Q: The target is an ABM domain-containing protein from the Terrabacteria group: MHARLVRFGLPPGSRPVFEALAADLRPLIEARPGCCGVTFFGDDADGQWGMFVLWASQEDANGAAAVMRPRLDAHLRGHLQAPPDTRLFDVIEAT

The starting antibody Fv, numbered sequentially along each chain, is: VH: QVQLVQSGAEVKKPGSSVKVSCKASGYTFTDYYINWVRQAPGQGLEWMGRVFPENGDTDYAEKFKKRVTITADKSTSTAYMELSSLRSEDTAVYYCAREEYGMGYFDYWGQGTLVTVSS VL: EIVLTQSPDFQSVTPKEKVTITCSANSAVGRVYWYQQKPDQSPKLWVHGTSNLASGVPSRFSGSGSGTDFTLTINSLEAEDAATYYCHHASASTSTFGGGTKVEIK

Co-folded model of the target and the binder:
Amino acid sequence: MHARLVRFGLPPGSRPVFEALAADLRPLIEARPGCCGVTFFGDDADGQWGMFVLWASQEDANGAAAVMRPRLDAHLRGHLQAPPDTRLFDVIEAT
Amino acid sequence: QVQLVQSGAEVKKPGSSVKVSCKASGYTFTDYYINWVRQAPGQGLEWMGRVFPENGDTDYAEKFKKRVTITADKSTSTAYMELSSLRSEDTAVYYCAREEYGMGYFDYWGQGTLVTVSS
Amino acid sequence: EIVLTQSPDFQSVTPKEKVTITCSANSAVGRVYWYQQKPDQSPKLWVHGTSNLASGVPSRFSGSGSGTDFTLTINSLEAEDAATYYCHHASASTSTFGGGTKVEIK
Repeated sequence: MHARLVRFGLPPGSRPVFEALAADLRPLIEARPGCCGVTFFGDDADGQWGMFVLWASQEDANGAAAVMRPRLDAHLRGHLQAPPDTRLFDVIEAT
Repeated sequence: QVQLVQSGAEVKKPGSSVKVSCKASGYTFTDYYINWVRQAPGQGLEWMGRVFPENGDTDYAEKFKKRVTITADKSTSTAYMELSSLRSEDTAVYYCAREEYGMGYFDYWGQGTLVTVSS
Repeated sequence: EIVLTQSPDFQSVTPKEKVTITCSANSAVGRVYWYQQKPDQSPKLWVHGTSNLASGVPSRFSGSGSGTDFTLTINSLEAEDAATYYCHHASASTSTFGGGTKVEIK
């Protein structure tokens, strides 16, 4: 199992932009093969936003990234101050 | 080093088509949009459309939507713009330009391709 | 559809004097970008995110504005700054350029 973490900065007052992004992308991500969950998160005060998605395999994570990237761009284009920070992690079982 | 190298100048008859190429090097081709922008002699810049090479998704300016086809070939790191039903007012320099994901601005430009449409 | 109107279309300016170029949108936009183009050359990214100078752009240039009104300023014009300047806005699926402002040395 793998986790994709995407983080990015938005200007002050961007909560509606992020909420629209989350509402659009959530059902599309959840419909992808191997999706085990998606969480959207943010800190209004710092203007830091993001999501992480759990994938059954690295192949599923990479396939989804290729399809979702242009969709994510459509929401963020013209709002970002720097490129997103994107990383893929192994999930470590703790119990 | 990022480079966008375009195909050479072309002379075309009205009613024909032109296909301009843009070969990218020095970066991961599939991670960046390629935009096409034209400039008629003595005129300003006019955006035509863009492609995302990873999956071939396109966005077209409404003015060109019925006549332009923008594509990308991942195996050769080359983008193409094809404009059909050419008219004399399509005489322009055609540029390709790279856009980093989410940023909106065009950081690297090709050298331009002059397309002349004359009878 | 967003329309960007640049003003003036053309200005001839004495060296060392201040140049102000305006870009006005028909409705509020988040930011604009600026390009410099010299004759027979490709445009070059000059300012992004309204106010961030691209690499290698002299500090005599500055960008500002918000909402519908944006400016590019040259505090003290140098001969090498003679060029045409374009503003640009990127929406979700389209891009739009202003008509350009040609700056010449008087």

A: All structures and binding outcomes here are computed rather than measured.

Q: The first step combines heavy-chain Y33R with light-chain R31Q and Y33D. Heavy-chain Tyr33 hydrogen-bonds to target Asp73, light-chain Arg31 to the target's Gly78 and Leu80 backbone, and light-chain Tyr33 grazes that glycine. Is predicted binding weaker?

A: Yes, much weaker, with no reliable pose. Lost hydrogen bonds may contribute, but no single mutation can be blamed.

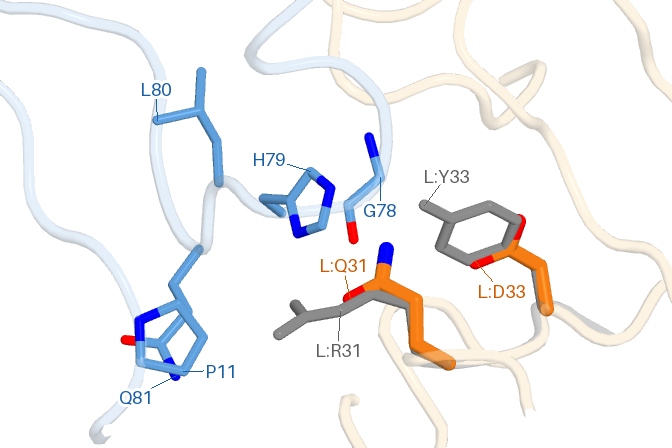
Light-chain R31Q and Y33D overlaid on the earlier pose near target Gly78 and Leu80, with old side chains gray, new ones orange and target residues blue. Only one of the repeated predictions is pictured each time, with dashes for its possible hydrogen bonds; the text goes by what most predictions agree on, which may be fewer bonds.

Q: Heavy-chain Gly104 just brushes target Arg77. Can G104Q out-bind the incumbent in the model?

A: No, it falls far short. Its placement is uncertain, but there may be no room for a side chain here.

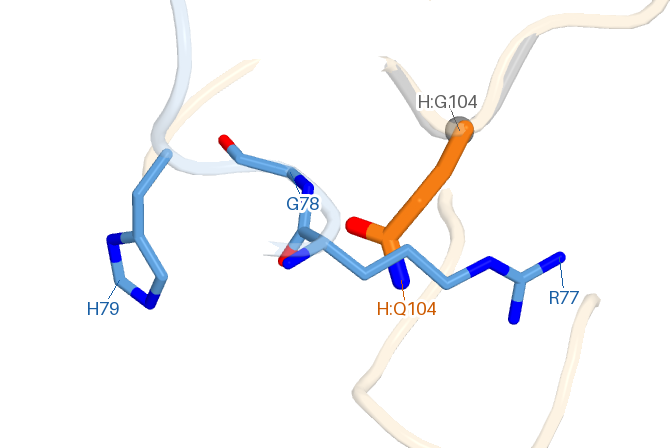
Heavy-chain G104Q overlaid on the earlier pose near target Arg77, Gly78 and His79.

Q: Heavy-chain Tyr101 lies against target Arg69, Leu72, Asp73 and Pro84, while light-chain Ser91's backbone hydrogen-bonds to target Arg77. Should I prioritize Y101N with S91Y?

A: No, predicted binding falls. The new contacts are unresolved; losing one ring or crowding in another could be responsible.

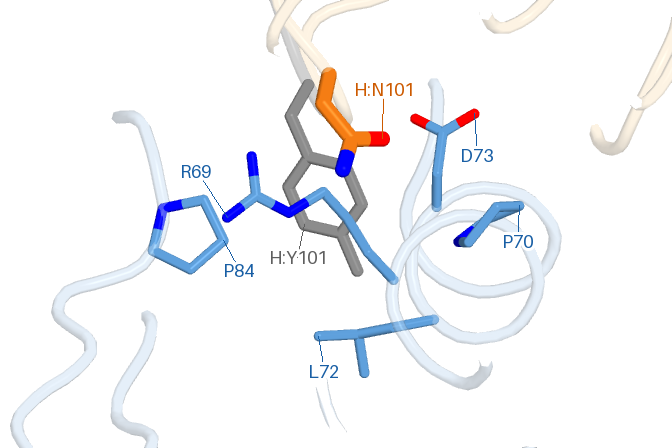
Heavy-chain Y101N with target Arg69, Leu72, Asp73 and Pro84.

Q: Heavy-chain Phe106 scarcely reaches target Arg77. Give me a call on F106Y: keep, cut, or indifferent?

A: Cut; modelled binding worsens. No dependable pose emerges, and that faint contact doesn't explain the loss.

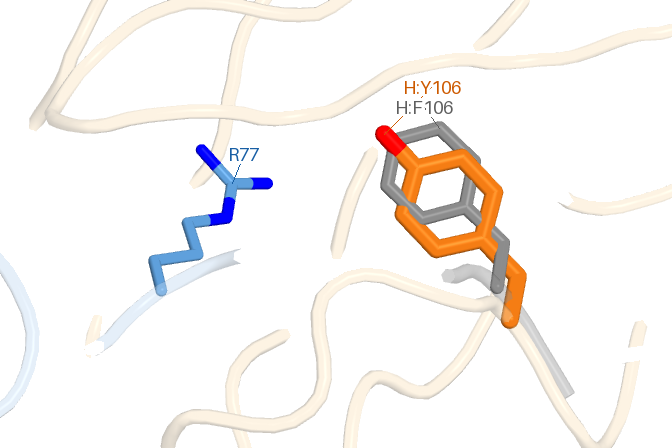
Heavy-chain F106Y beside target Arg77.

Q: Heavy-chain Arg50 forms a salt bridge with target Asp73 and rests against target Arg77 despite their like charges. Is R50K expected to bind worse?

A: Yes, far worse, with no trustworthy pose. Lysine keeps the charge, so arginine's reach and flat, hydrogen-bonding tip probably matter.

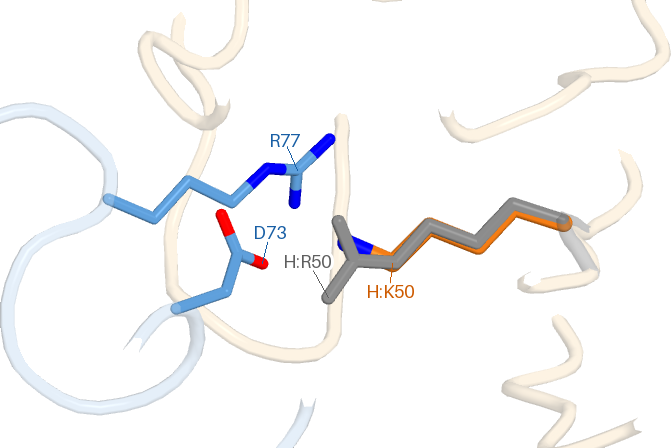
Heavy-chain R50K overlaid on the earlier pose near target Asp73 and Arg77.

Q: Heavy-chain Gly102's backbone hydrogen-bonds to target Asp73. Can I order G102A without worrying about losing binding?

A: Yes, predicted binding improves, making this the incumbent. Alanine keeps the bond and meets target Pro84, its methyl perhaps filling a small gap. Heavy-chain Asp31's backbone gains a hydrogen bond to target Arg69, while heavy-chain Tyr33 loses its bond to target Asp73.

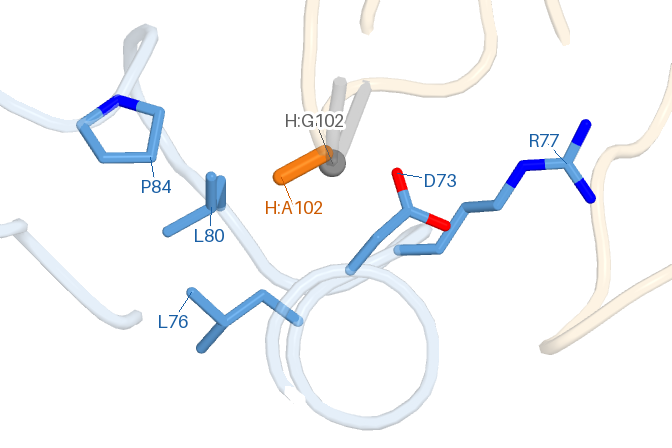
Heavy-chain G102A with target Asp73, Leu76 and Pro84.

Q: Heavy-chain Phe52 sits against target Arg69 and Pro70. Does F52I make a weaker binder in the model?

A: Yes, a much weaker one. The pose is uncertain, but a branched side chain may be a poor substitute for a flat ring against these residues.

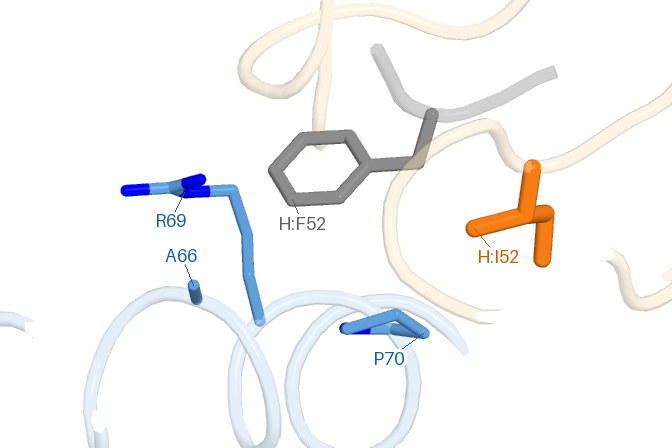
Heavy-chain F52I with target Ala66, Arg69 and Pro70.

Q: Heavy-chain Tyr33 still touches target Asp73, the salt-bridge partner of heavy-chain Arg50. Can Y33L with R50W beat the incumbent?

A: No, it is predicted to fall far short and cannot be placed reliably. Tryptophan cannot form that salt bridge, a plausible cost, though leucine may also hurt.

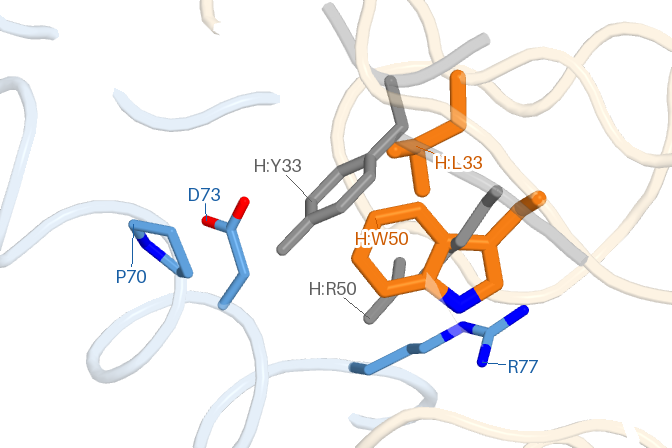
Heavy-chain R50W and Y33L with target Pro70, Asp73 and Arg77.

Q: Should I prioritize heavy-chain R50K with Y101L? The arginine pairs with target Asp73; the tyrosine hydrogen-bonds to target Arg69's backbone and contacts target Asp73 and Pro84.

A: No, computed binding falls sharply, leaving no clear pose. R50K was already damaging alone, so leucine's share is unknown.

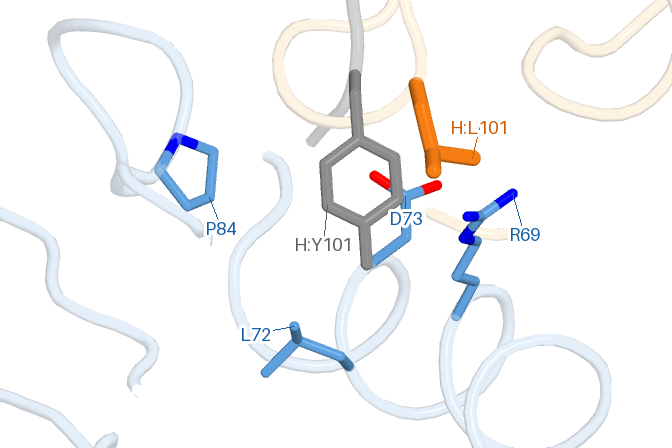
Heavy-chain Y101L with target Arg69, Leu72, Asp73 and Pro84.

Q: Next come heavy-chain Y101F and A102G with light-chain S91G. The old residues hydrogen-bond to target Arg69, Asp73 and Arg77 respectively, and the alanine touches target Pro84. Keep, cut, or indifferent?

A: Cut; predicted binding worsens. Phenylalanine retains the packing but loses the hydrogen bond. Both glycines keep their backbone bonds, and heavy-chain Gly102 adds one to target Gly78 but leaves target Pro84. Undoing the helpful G102A probably contributes.

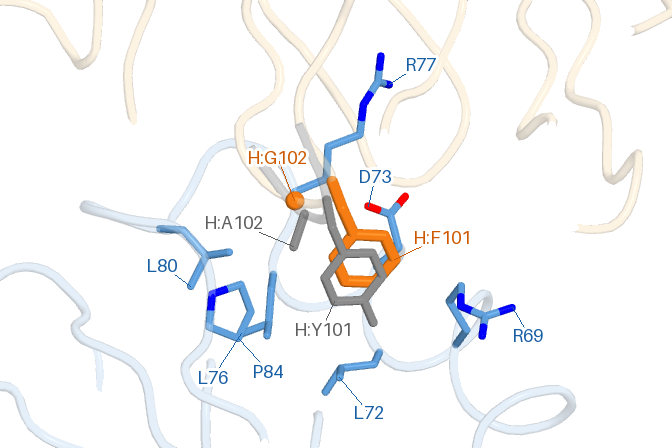
Heavy-chain Y101F and A102G with target Arg69, Asp73 and Pro84.

Q: Light-chain Arg31 now hydrogen-bonds to the backbone of target Gly78, His79 and Leu80. Is R31L expected to bind worse?

A: No, better in the model, and it joins the incumbent. Leucine nestles against those residues plus target Pro11 and Gln81, with a backbone hydrogen bond to target Gly78. This loop may suit nonpolar packing.

Light-chain Gly49 and Asn52 gain hydrogen bonds to target Gln81. Heavy-chain Tyr33 regains its bond, while heavy-chain Asp31, Phe52 and Glu54 lose contacts with the target helix.

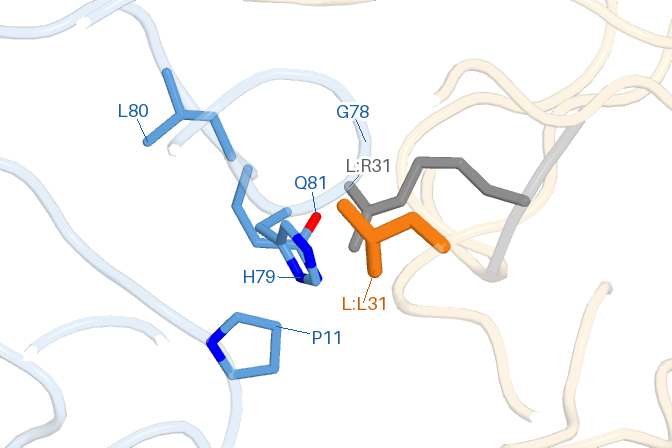
Light-chain R31L with target Pro11 and Gly78 through Gln81.

Q: Light-chain Ala92 touches target Ala74, and light-chain Thr94's backbone hydrogen-bonds to target Arg77. Can I order A92S with T94I without sacrificing binding?

A: Yes, binding is expected to improve, and both carry forward. Those contacts persist. Heavy-chain Ala102 picks up packing against target Pro84, while heavy-chain Tyr33's hydrogen bond and light-chain Leu31's contact with target Gln81 disappear. These shifts don't clearly explain the gain.

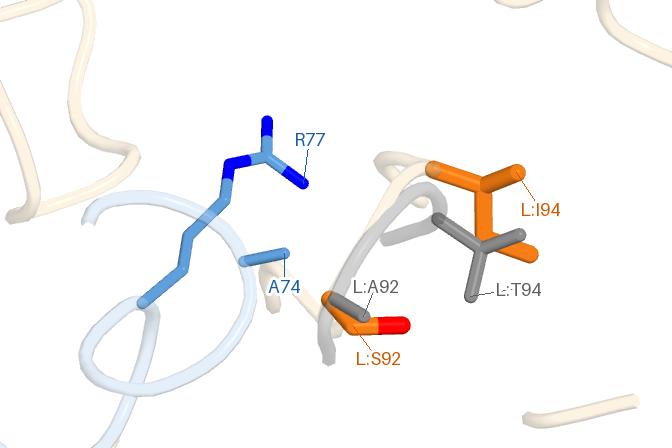
Light-chain A92S and T94I with target Ala74 and Arg77.

Q: Does heavy-chain Y101W with light-chain G30S and S93G weaken predicted binding? The tyrosine contacts target Arg69, Asp73 and Pro84; the glycine and serine only skim target Gly78 and Arg77, respectively.

A: It is predicted to be stronger, in fact, and becomes the incumbent. Tryptophan gives up the hydrogen bond to target Arg69 but covers that residue and target Leu72, Pro84 and Thr86. Light-chain Ser30 meets target His79, light-chain Gly93 stays peripheral, and heavy-chain Asp31 gains a salt bridge to target Arg69. The broader ring may help, though its effect isn't isolated.

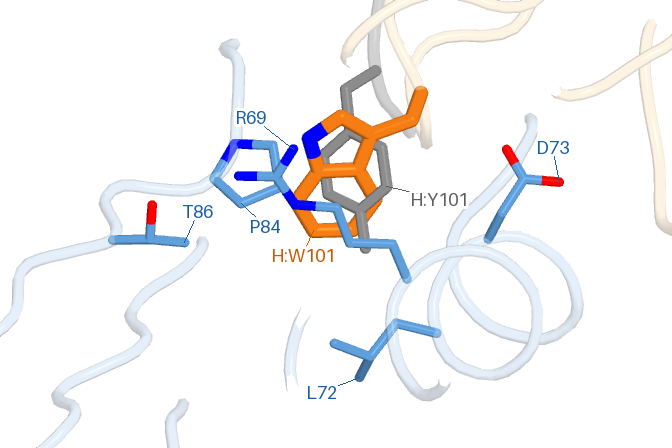
Heavy-chain Y101W with target Arg69, Leu72, Pro84 and Thr86.

Q: Heavy-chain Glu54 touches target Ala66, heavy-chain Met103 covers target Leu80, Ala82 and Pro83, and light-chain Leu31 lines target Gly78 through Leu80. Can E54F, M103A and L31I together out-bind the incumbent?

A: No, the variant falls short in the prediction. Phenylalanine and isoleucine preserve their positions' contacts, but alanine hardly reaches the target. Heavy-chain Asp31's salt bridge goes, as do backbone hydrogen bonds from heavy-chain Ala102 and light-chain Gly49. Lost methionine packing may be part of the cost.

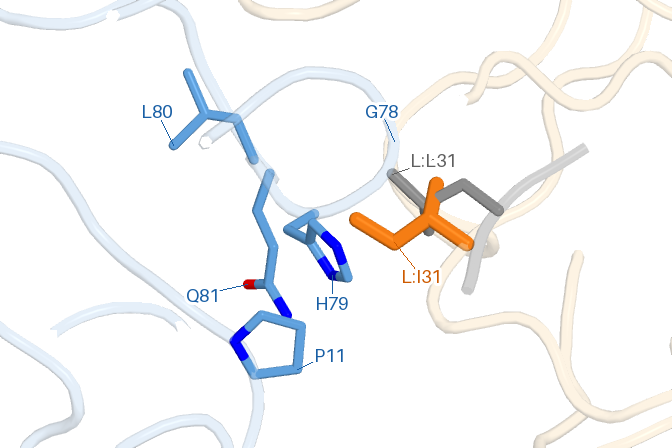
Light-chain L31I with target Pro11 and Gly78 through Gln81.

Q: Should I prioritize heavy-chain M103A with light-chain L31F and A90S? The methionine and leucine sit as before, and light-chain Ala90 touches target Arg77.

A: There is no particular reason to; predicted binding is about unchanged, so the incumbent stays. Heavy-chain Ala103 only grazes target Pro83, serine keeps the contact with target Arg77, and phenylalanine covers target Pro11, His79, Leu80 and Gln81. The light-chain mutations might offset the lost methionine packing.

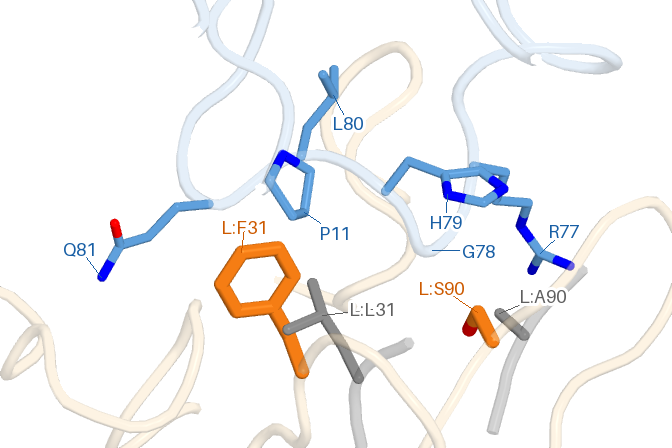
Light-chain L31F and A90S with target Pro11 and Arg77 through Gln81.

Q: Which design comes out best overall?

A: The one with heavy-chain Y101W and G102A and light-chain G30S, R31L, A92S, S93G and T94I. It has a confidently modelled interface and is predicted to bind far better than the start: VH: QVQLVQSGAEVKKPGSSVKVSCKASGYTFTDYYINWVRQAPGQGLEWMGRVFPENGDTDYAEKFKKRVTITADKSTSTAYMELSSLRSEDTAVYYCAREEWAMGYFDYWGQGTLVTVSS VL: EIVLTQSPDFQSVTPKEKVTITCSANSAVSLVYWYQQKPDQSPKLWVHGTSNLASGVPSRFSGSGSGTDFTLTINSLEAEDAATYYCHHASSGISTFGGGTKVEIK

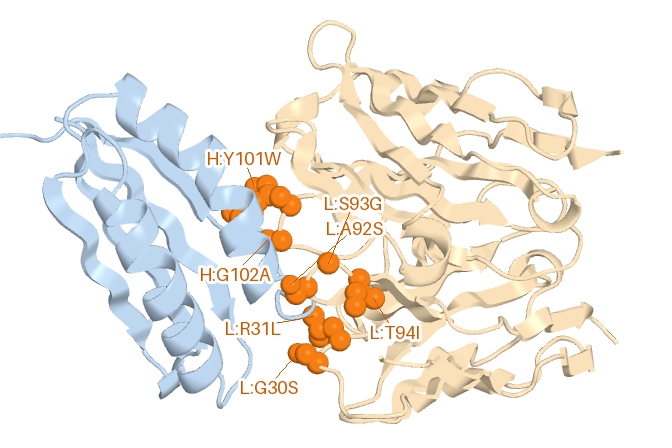
The whole final complex, with the target pale blue, the binder pale orange and side chains that differ from the start as orange spheres.

Q: What does this target want from a binder?

A: Along the target helix, the predictions favor heavy-chain Arg50 opposite target Asp73 and heavy-chain Phe52's ring against target Arg69 and Pro70. Near target Pro84, they favor alanine over glycine at heavy-chain 102 and a large aromatic at 101, although the latter only changes alongside other mutations.

At the target loop around Leu80, they favor a nonpolar side chain such as leucine at light-chain 31, with heavy-chain Met103 possibly useful but not indispensable. Target Arg77 is held by heavy-chain Glu99's negative charge and by hydrogen bonds from light-chain 91, 94 and 95.

The predictions argue against enlarging heavy-chain Gly104 to glutamine or adding a hydroxyl to heavy-chain Phe106 beside that arginine. They also disfavor lysine at heavy-chain 50 and isoleucine at 52, where matching charge or hydrophobicity seems insufficient without matching shape.